Target, a bacterial glutathione peroxidase: MSNFYDLSAQTIDGQMVPLSQYKGKVALVVNVASQCGFTPQYKGLEELYRQYRDRGLVILGFPSNDFGAQEPGTAEQIKQFCTSRYDVDFDLFAKIKVKGTEKAEVYRYLTETLKQEVQWNFNKFLVDREGNVTKYYPSTVAPNNSKLIQDLEAML

Starting binder: QETAKEILKRLIDKGLSLEEIRKELLRSVEERGDEADADLRNLAAAAKNPPRFDIPLAEFKNWLEQ

Backbone model:
């Protein structure tokens, strides 16, 4: 019954917000970490956001410590890291679980709908303008990967 | 012409360890220069930091199945 826009999530600043605020946008939802070999993907994600935000893209970053314990910091430390090291200005959320029985509501929807568990840091899900999750990309797919861009452009 | 997926498949089929895969990814991106695709550059960036190049081989295999 529910889709992405029926859900809520806590921002990195501690506020519960409805994801319906993103209604009509294409969302790239990414589980992130500050101490991963793929952490440099923040640069590509920020570049992607700047390129497409005026055409309706949002990027939603969800920190998680579930893989390799590579996000141990507090929300404040995570936010400072992202802004100071990578100039991130897409939306960041509170640190959550993205696997197992305790996974957060957003990731329960994403993974159960596509029947695809998150496998590592920097896994990506595309949500179309109607709030339906449609695509999954593993860590090895860069933010500027041509297939990901093609899929994104088809939804914009 | 060989994609990042094809390179990784070849290395895994040879039975290389994660450390050997790391070194070969770095060689591959260097050999290609401007011809390296985005995914190869992404893998190479991760490969430059050996303590943090700890992605499970299962994740590579999952990607190859797509």
């Amino acid at each position: 019954m529910s889709n992405f826009y029926d859900l809520s999530a806590q921002t990195i600043d501690g506020q519960m917000v409805p994801l319906s605020q993103y209604k009509g946008k294409v969302a790239l939802v990414v589980n992130v970490a500050s101490q991963c070999g793929f952490t440099p993907q923040y640069k590509g994600l920020e570049e992607l956001y700047r390129q497409y935000r005026d055409r309706g893209l949002v990027i939603l970053g969800f920190p998680s410590n579930d893989f390799g314990a590579q996000e141990p910091g507090t929300a404040e430390q995570i936010k400072q890291f992202c802004t100071s090291r990578y100039d991130v200005d897409f939306d960041l959320f509170a640190k959550i679980k993205v696997k197992g029985t305790e996974k957060a509501e957003v990731y329960r929807y994403l993974t159960e709908t596509l029947k695809q568990e998150v496998q590592w840091n920097f896994n990506k899900f595309l949500v179309d303008r109607e709030g339906n999750v449609t695509k999954y990309y593993p860590s090895t797919v860069a933010p500027n990967n041509s297939k990901l861009i093609q899929d994104l452009e088809a939804m914009l | 012409q060989e994609t990042a997926k094809e390179i990784l498949k070849r290395l895994i089929d040879k039975g290389l360890s994660l450390e050997e895969i790391r070194k070969e990814l770095l060689r591959s991106v260097e050999e290609r220069g401007d011809e390296a695709d985005a995914d190869l550059r992404n893998l190479a960036a991760a490969a430059k930091n050996p303590p943090r190049f700890d992605i499970p081989l299962a994740e590579f295999k999952n990607w190859l199945e797509q």

The binder meets the target with its third and fourth helices and the loop between them. The site includes the target's exposed aromatics Phe38 and Trp120, its loop around Cys36, and a largely polar stretch from Pro138 to Asn145.

All structures and outcomes here are computed predictions, not measurements. Each variant is compared with the parent sequence, the best design up to that point. Changes are always in the binder.

## Positions 42, 46 and 56

Due to Asn42 to Phe, Ala46 to Gln and Pro56 to Asp, the predicted interaction is undermined. No reliable bound structure emerges. Phenylalanine cannot replace Asn42's hydrogen bonds to target Gln41 and the Ser139 and Thr140 backbone, though any of the changes could be responsible.

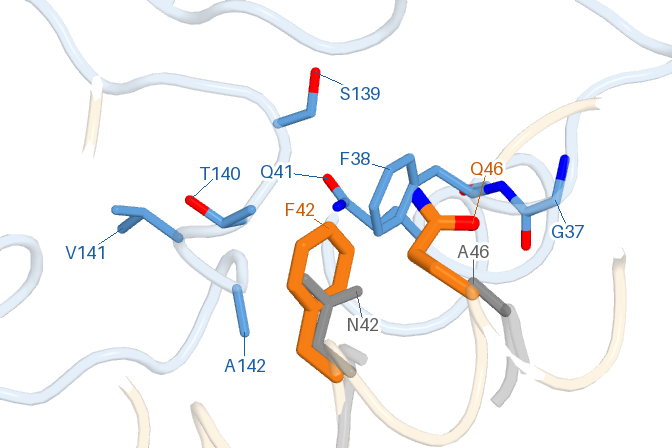
Asn42 to Phe and Ala46 to Gln overlaid on the parent's pose near target Phe38 and Gln41, with old side chains gray, new ones orange and target residues blue. Each close-up shows one of several predicted models, with close polar atoms joined by dashes; the discussion ignores those that don't recur across predictions.

## Position 45

Seemingly, the Ala45 to Glu variant's predicted affinity is much higher than the parent's. Alanine only grazes target Gly37, whereas glutamate packs against Pro40, probably using the nonpolar stem of its longer side chain. Binder Asp54 also gains contact with target Trp120. This variant becomes the parent sequence.

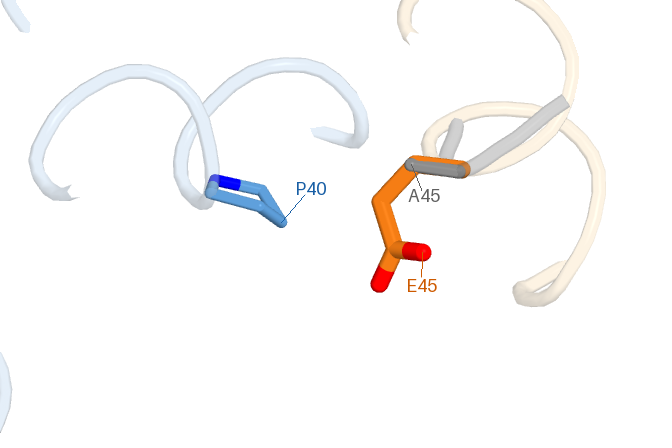
Ala45 to Glu beside target Pro40.

## Positions 43, 45 and 66

Assuming the binder acquires Leu43 to Ser, Glu45 to Arg and Gln66 to Val, the complex is expected to be far less stable. Its arrangement is uncertain. Serine offers little to replace leucine's packing on target Phe38 and Thr140, and the residues touching target Pro40 and Tyr136 change too.

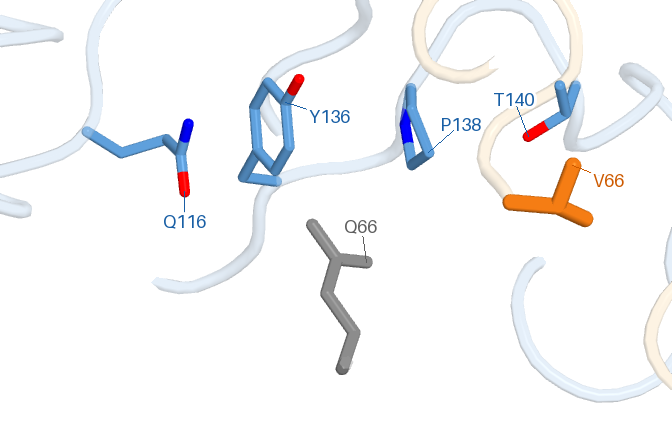
Gln66 to Val overlaid on the parent's pose near target Tyr136 and Pro138.

## Positions 46, 54 and 55

With Ala46 to Ile, Asp54 to Gln and Ile55 to Tyr, the modelled interaction is badly undermined. The binder cannot be placed reliably. Every replacement is larger, so crowding is plausible around target Gly37, Phe38 and Trp120, where the original residues sit.

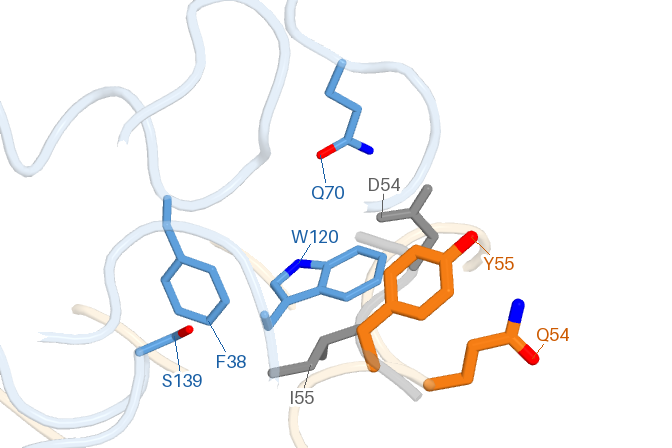
Ile55 to Tyr and Asp54 to Gln near target Phe38, Gln70 and Trp120.

## Position 58

The Ala58 to His variant's computed affinity appears lower than the parent's. Alanine, in the fourth helix, has no consistent partner, and histidine merely brushes target Gln119. These contacts do not explain the loss.

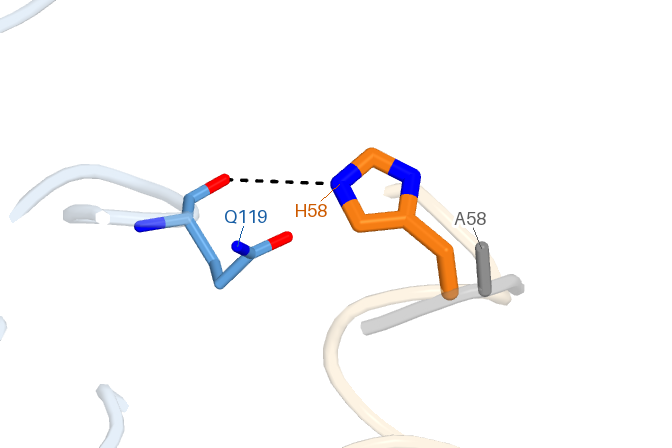
Ala58 to His beside target Gln119.

## Positions 39, 43 and 59

If the binder takes on Asp39 to Trp, Leu43 to Ile and Glu59 to Tyr, the predicted complex is much less stable. No dependable structure results. Trading carboxylates for bulky rings may matter, particularly where Asp39 hydrogen-bonds to target Asn145 and the Ala142 backbone.

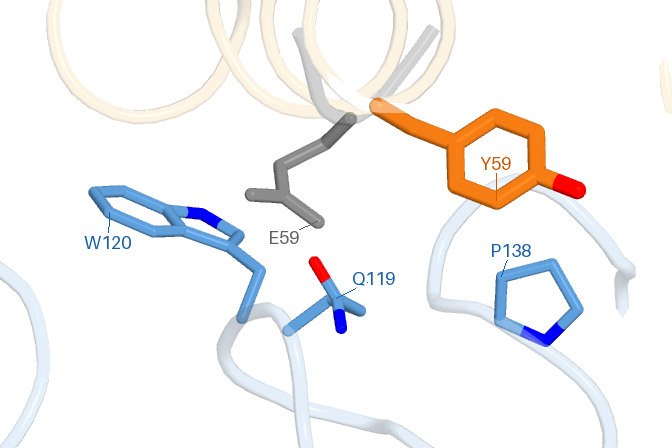
Glu59 to Tyr overlaid on the parent's pose near target Gln119 and Trp120.

## Positions 55, 58 and 63

Due to Ile55 to Pro, Ala58 to His and Trp63 to Tyr, the predicted interaction is reinforced. Pro55 keeps contact with target Phe38 but gives up Trp120, and Tyr63 covers target Pro138, Thr140 and Val141 as tryptophan did. His58 now hydrogen-bonds to target Gln119. Since histidine alone was unfavorable, its value may depend on its neighbors. All three changes carry forward.

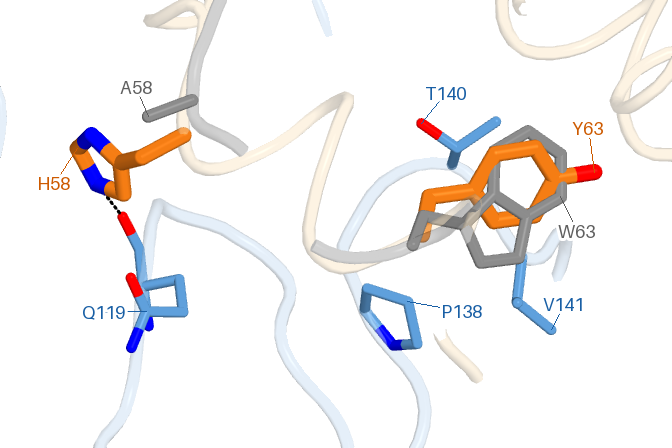
Trp63 to Tyr and Ala58 to His with target Gln119, Pro138, Thr140 and Val141.

## Positions 39, 42, 52 and 59

For the variant with Asp39 to Glu, Asn42 to Gln, Arg52 to Phe and Glu59 to Asp, predicted affinity is far below the parent's. The binding geometry is unresolved. Apart from the phenylalanine, these changes look conservative, but adding or removing a carbon could misalign hydrogen bonds to the target backbone between Ser139 and Ala142.

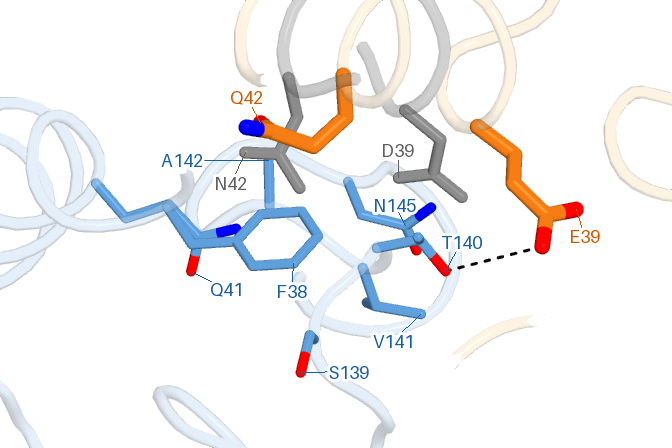
Asn42 to Gln and Asp39 to Glu near target Gln41, Thr140, Ala142 and Asn145.

## Position 56

Assuming the binder acquires Pro56 to Lys, the complex is expected to be much less stable. The model finds no trustworthy placement. Proline rests against target Trp120 and restricts the binder's loop, so flexible, charged lysine probably sacrifices both fit and rigidity.

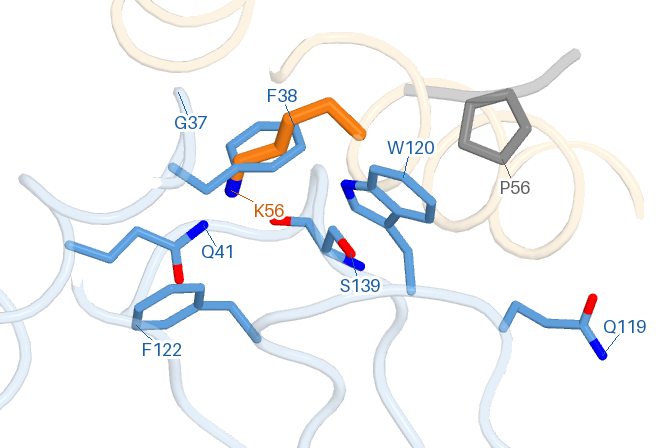
Pro56 to Lys overlaid on the parent's pose near target Phe38 and Trp120.

## Positions 45, 52, 54 and 59

Owing to Glu45 to Ala, Arg52 to Pro, Asp54 to Asn and Glu59 to Asp, the computed interaction is severely undermined. The bound arrangement is unclear. Ala45 undoes the earlier gain at target Pro40, and proline lacks a backbone NH, potentially disturbing position 52's hydrogen bond with target Gly37.

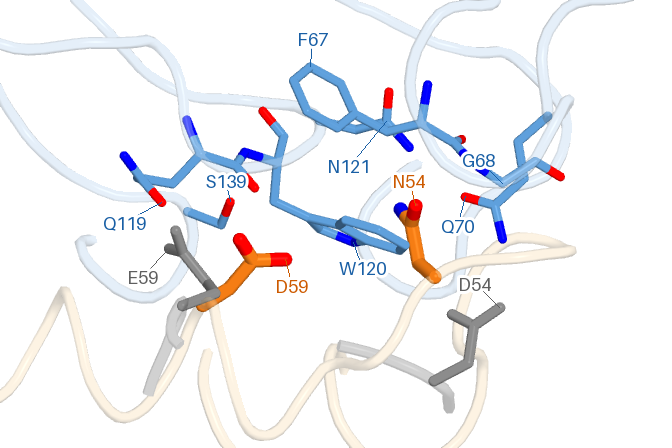
Glu59 to Asp and Asp54 to Asn overlaid on the parent's pose near target Gln70, Trp120 and Ser139.

## Positions 38, 43 and 52

Seemingly, the variant with Ala38 to Val, Leu43 to Val and Arg52 to Glu has much lower predicted affinity than its parent. It has no convincing docked structure. Valine suits helices less well than alanine or leucine, and glutamate may not reproduce arginine's fit along target Gln35 and Cys36.

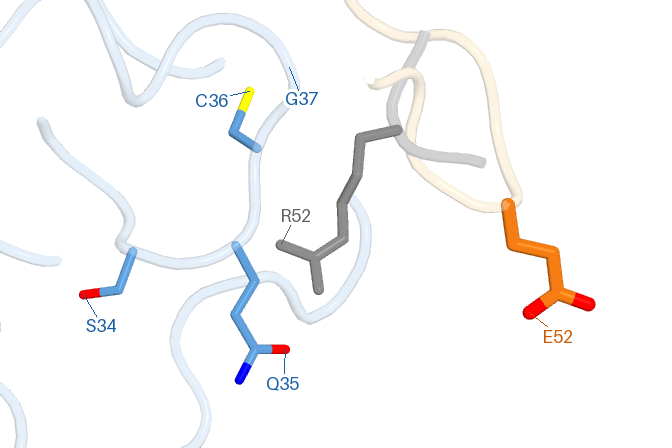
Arg52 to Glu overlaid on the parent's pose beside target Ser34 through Gly37.

## Position 43

Should the binder acquire Leu43 to Tyr, the modelled complex becomes far less stable. Leucine nestles against target Phe38 and Thr140, while tyrosine hardly reaches Phe38 and loses Thr140. Binder Asp54's hydrogen bond to target Gln70 also disappears. The rigid ring seems the wrong shape for this spot.

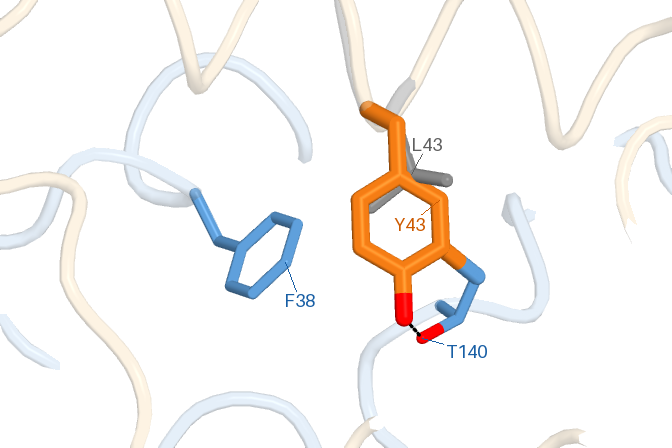
Leu43 to Tyr with target Phe38 and Thr140.

## Positions 3, 42, 46 and 56

Due to Thr3 to Asp, Asn42 to Ala, Ala46 to Leu and Pro56 to Ile, the predicted interaction is greatly undermined. Placement is again unreliable. Binder Thr3 has no steady target partner, so likelier causes are lost hydrogen bonds at 42, extra bulk against target Gly37, or the missing proline.

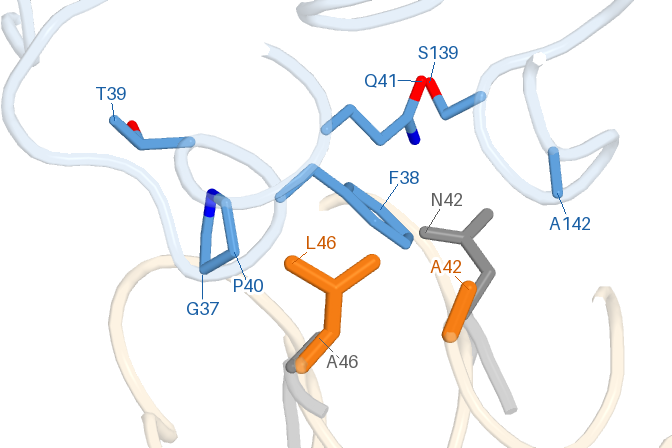
Asn42 to Ala and Ala46 to Leu overlaid on the parent's pose near target Gly37, Phe38 and Gln41.

## Positions 42, 52, 60 and 63

The variant with Asn42 to Arg, Arg52 to Phe, Phe60 to Met and Tyr63 to His appears to have far lower computed affinity than the parent. No credible pose emerges. Arginine may overfill asparagine's space, and histidine offers less nonpolar surface to target Pro138 and Val141.

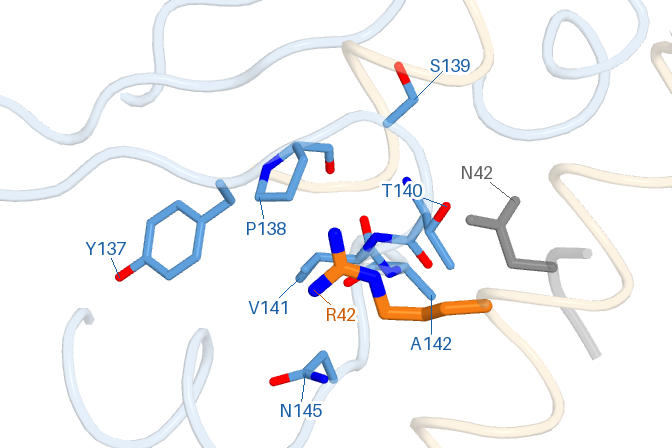
Asn42 to Arg overlaid on the parent's pose near target Ser139, Thr140 and Ala142.

## Positions 54, 62 and 63

Assuming the binder acquires Asp54 to Met, Asn62 to Ser and Tyr63 to Met, the predicted complex is much less stable. Hydrogen bonds from binder Asp54 to target Gln70 and from binder Asn62 to target Tyr136 vanish. Met63 shifts from target Thr140 and Val141 toward Gln119 and Trp120, and its new contacts apparently do not compensate.

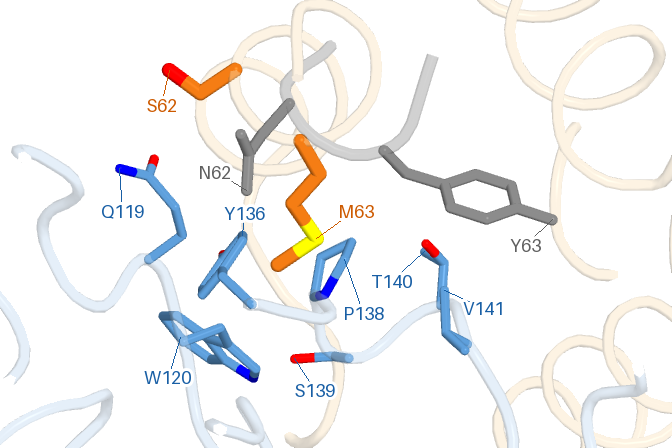
Tyr63 to Met and Asn62 to Ser near target Gln119, Trp120, Tyr136 and Pro138.

## Positions 16, 32, 42 and 62

With Leu16 to Met, Arg32 to Gln, Asn42 to Ser and Asn62 to Ala, the modelled interaction is reinforced. The first two positions make no steady target contact. Ser42 retains the hydrogen bond to target Gln41, and Ala62 settles on target Pro138. Binder Glu59 gains hydrogen bonds to target Asn123 and Thr140, perhaps because smaller neighbors leave it room. No single change can take the credit, and all enter the parent sequence.

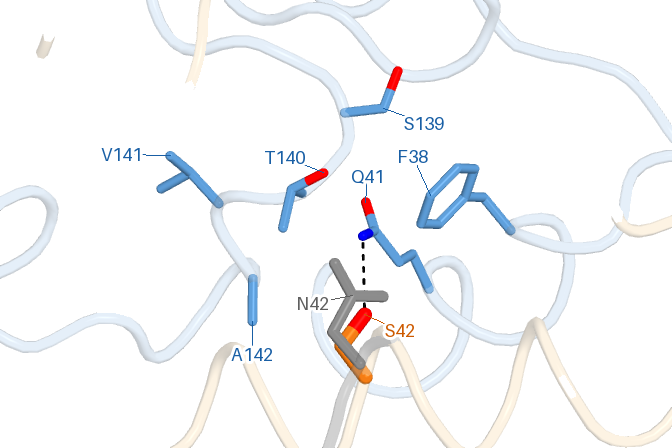
Asn42 to Ser with target Gln41, Thr140 and Ala142.

## Position 39

Seemingly, the Asp39 to Gln variant's predicted affinity is much lower than the parent's. Glutamine still hydrogen-bonds to the target backbone but loses Asn145, and binder Ala38 and Ser42 lose contacts too. The longer, neutral side chain may displace this part of the helix.

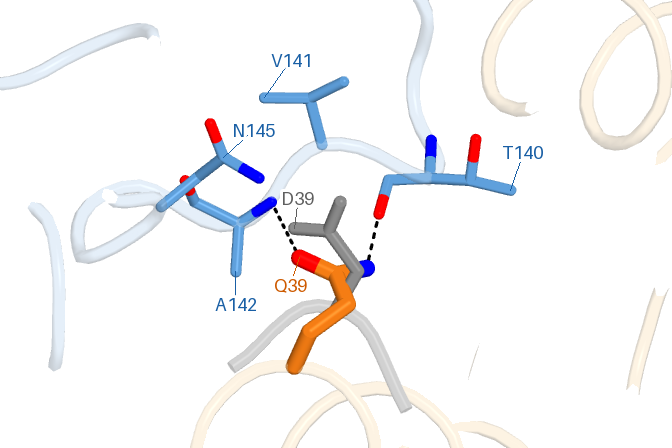
Asp39 to Gln with target Thr140, Ala142 and Asn145.

## Positions 42, 43 and 59

If the binder acquires Ser42 to Leu, Leu43 to Asn and Glu59 to Val, the complex is expected to be less stable. Leu42 picks up target Phe38 as Asn43 leaves it and hydrogen-bonds to the target's Thr140 backbone. Val59 keeps only target Trp120, and losing glutamate's hydrogen bonds plausibly outweighs the gains.

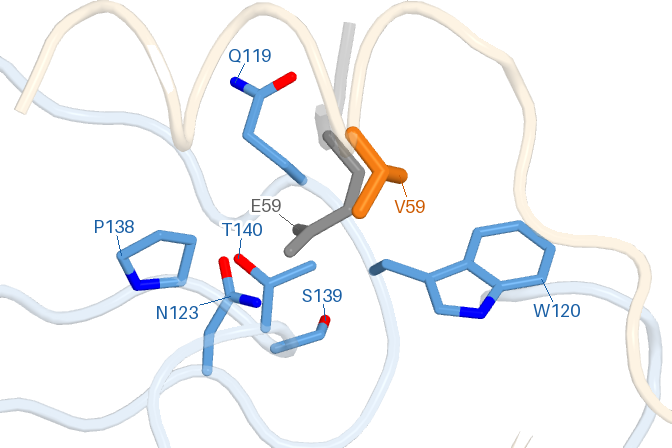
Glu59 to Val near target Trp120, Asn123, Ser139 and Thr140.

## What this target wants

The best design combines Met16, Gln32, Ser42, Glu45, Pro55, His58, Ala62 and Tyr63. It is predicted to bind far better than the start, with a confidently modelled interface.

Final binder: QETAKEILKRLIDKGMSLEEIRKELLRSVEEQGDEADADLRSLAEAAKNPPRFDPPLHEFKAYLEQ

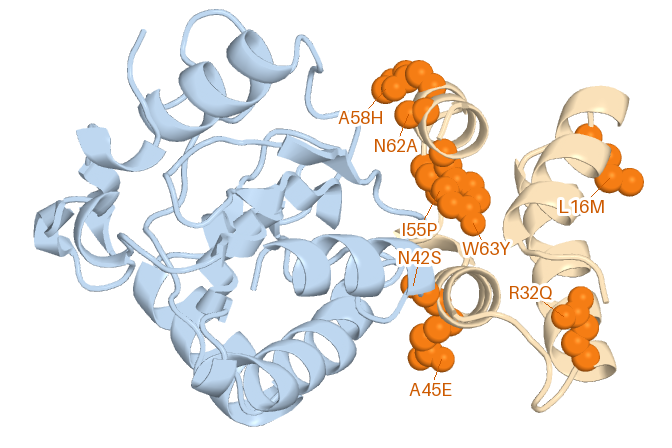
The final complex, with the target pale blue, the binder pale orange and changed side chains as orange spheres.

The predictions favor a binder with Asp39 bonding to target Ala142 and Asn145, Leu43 against target Phe38, Glu45 reaching target Pro40, and Pro56 on target Trp120. Single changes support each of these.

Evidence from combined changes is less direct. It favors small binder residues at 46 and 62, a small polar one at 42, and tyrosine at 63 over target Pro138 and Val141. It also supports keeping Arg52 along the target's Cys36 loop, Asp54 at target Gln70, and Glu59 bonding to target Asn123, Ser139 and Thr140. His58 is favored only alongside Pro55 and Tyr63.

The predictions discourage extra bulk at binder positions 43 and 46, a longer side chain at 39, and giving up the proline at 56 or the carboxylate at 59.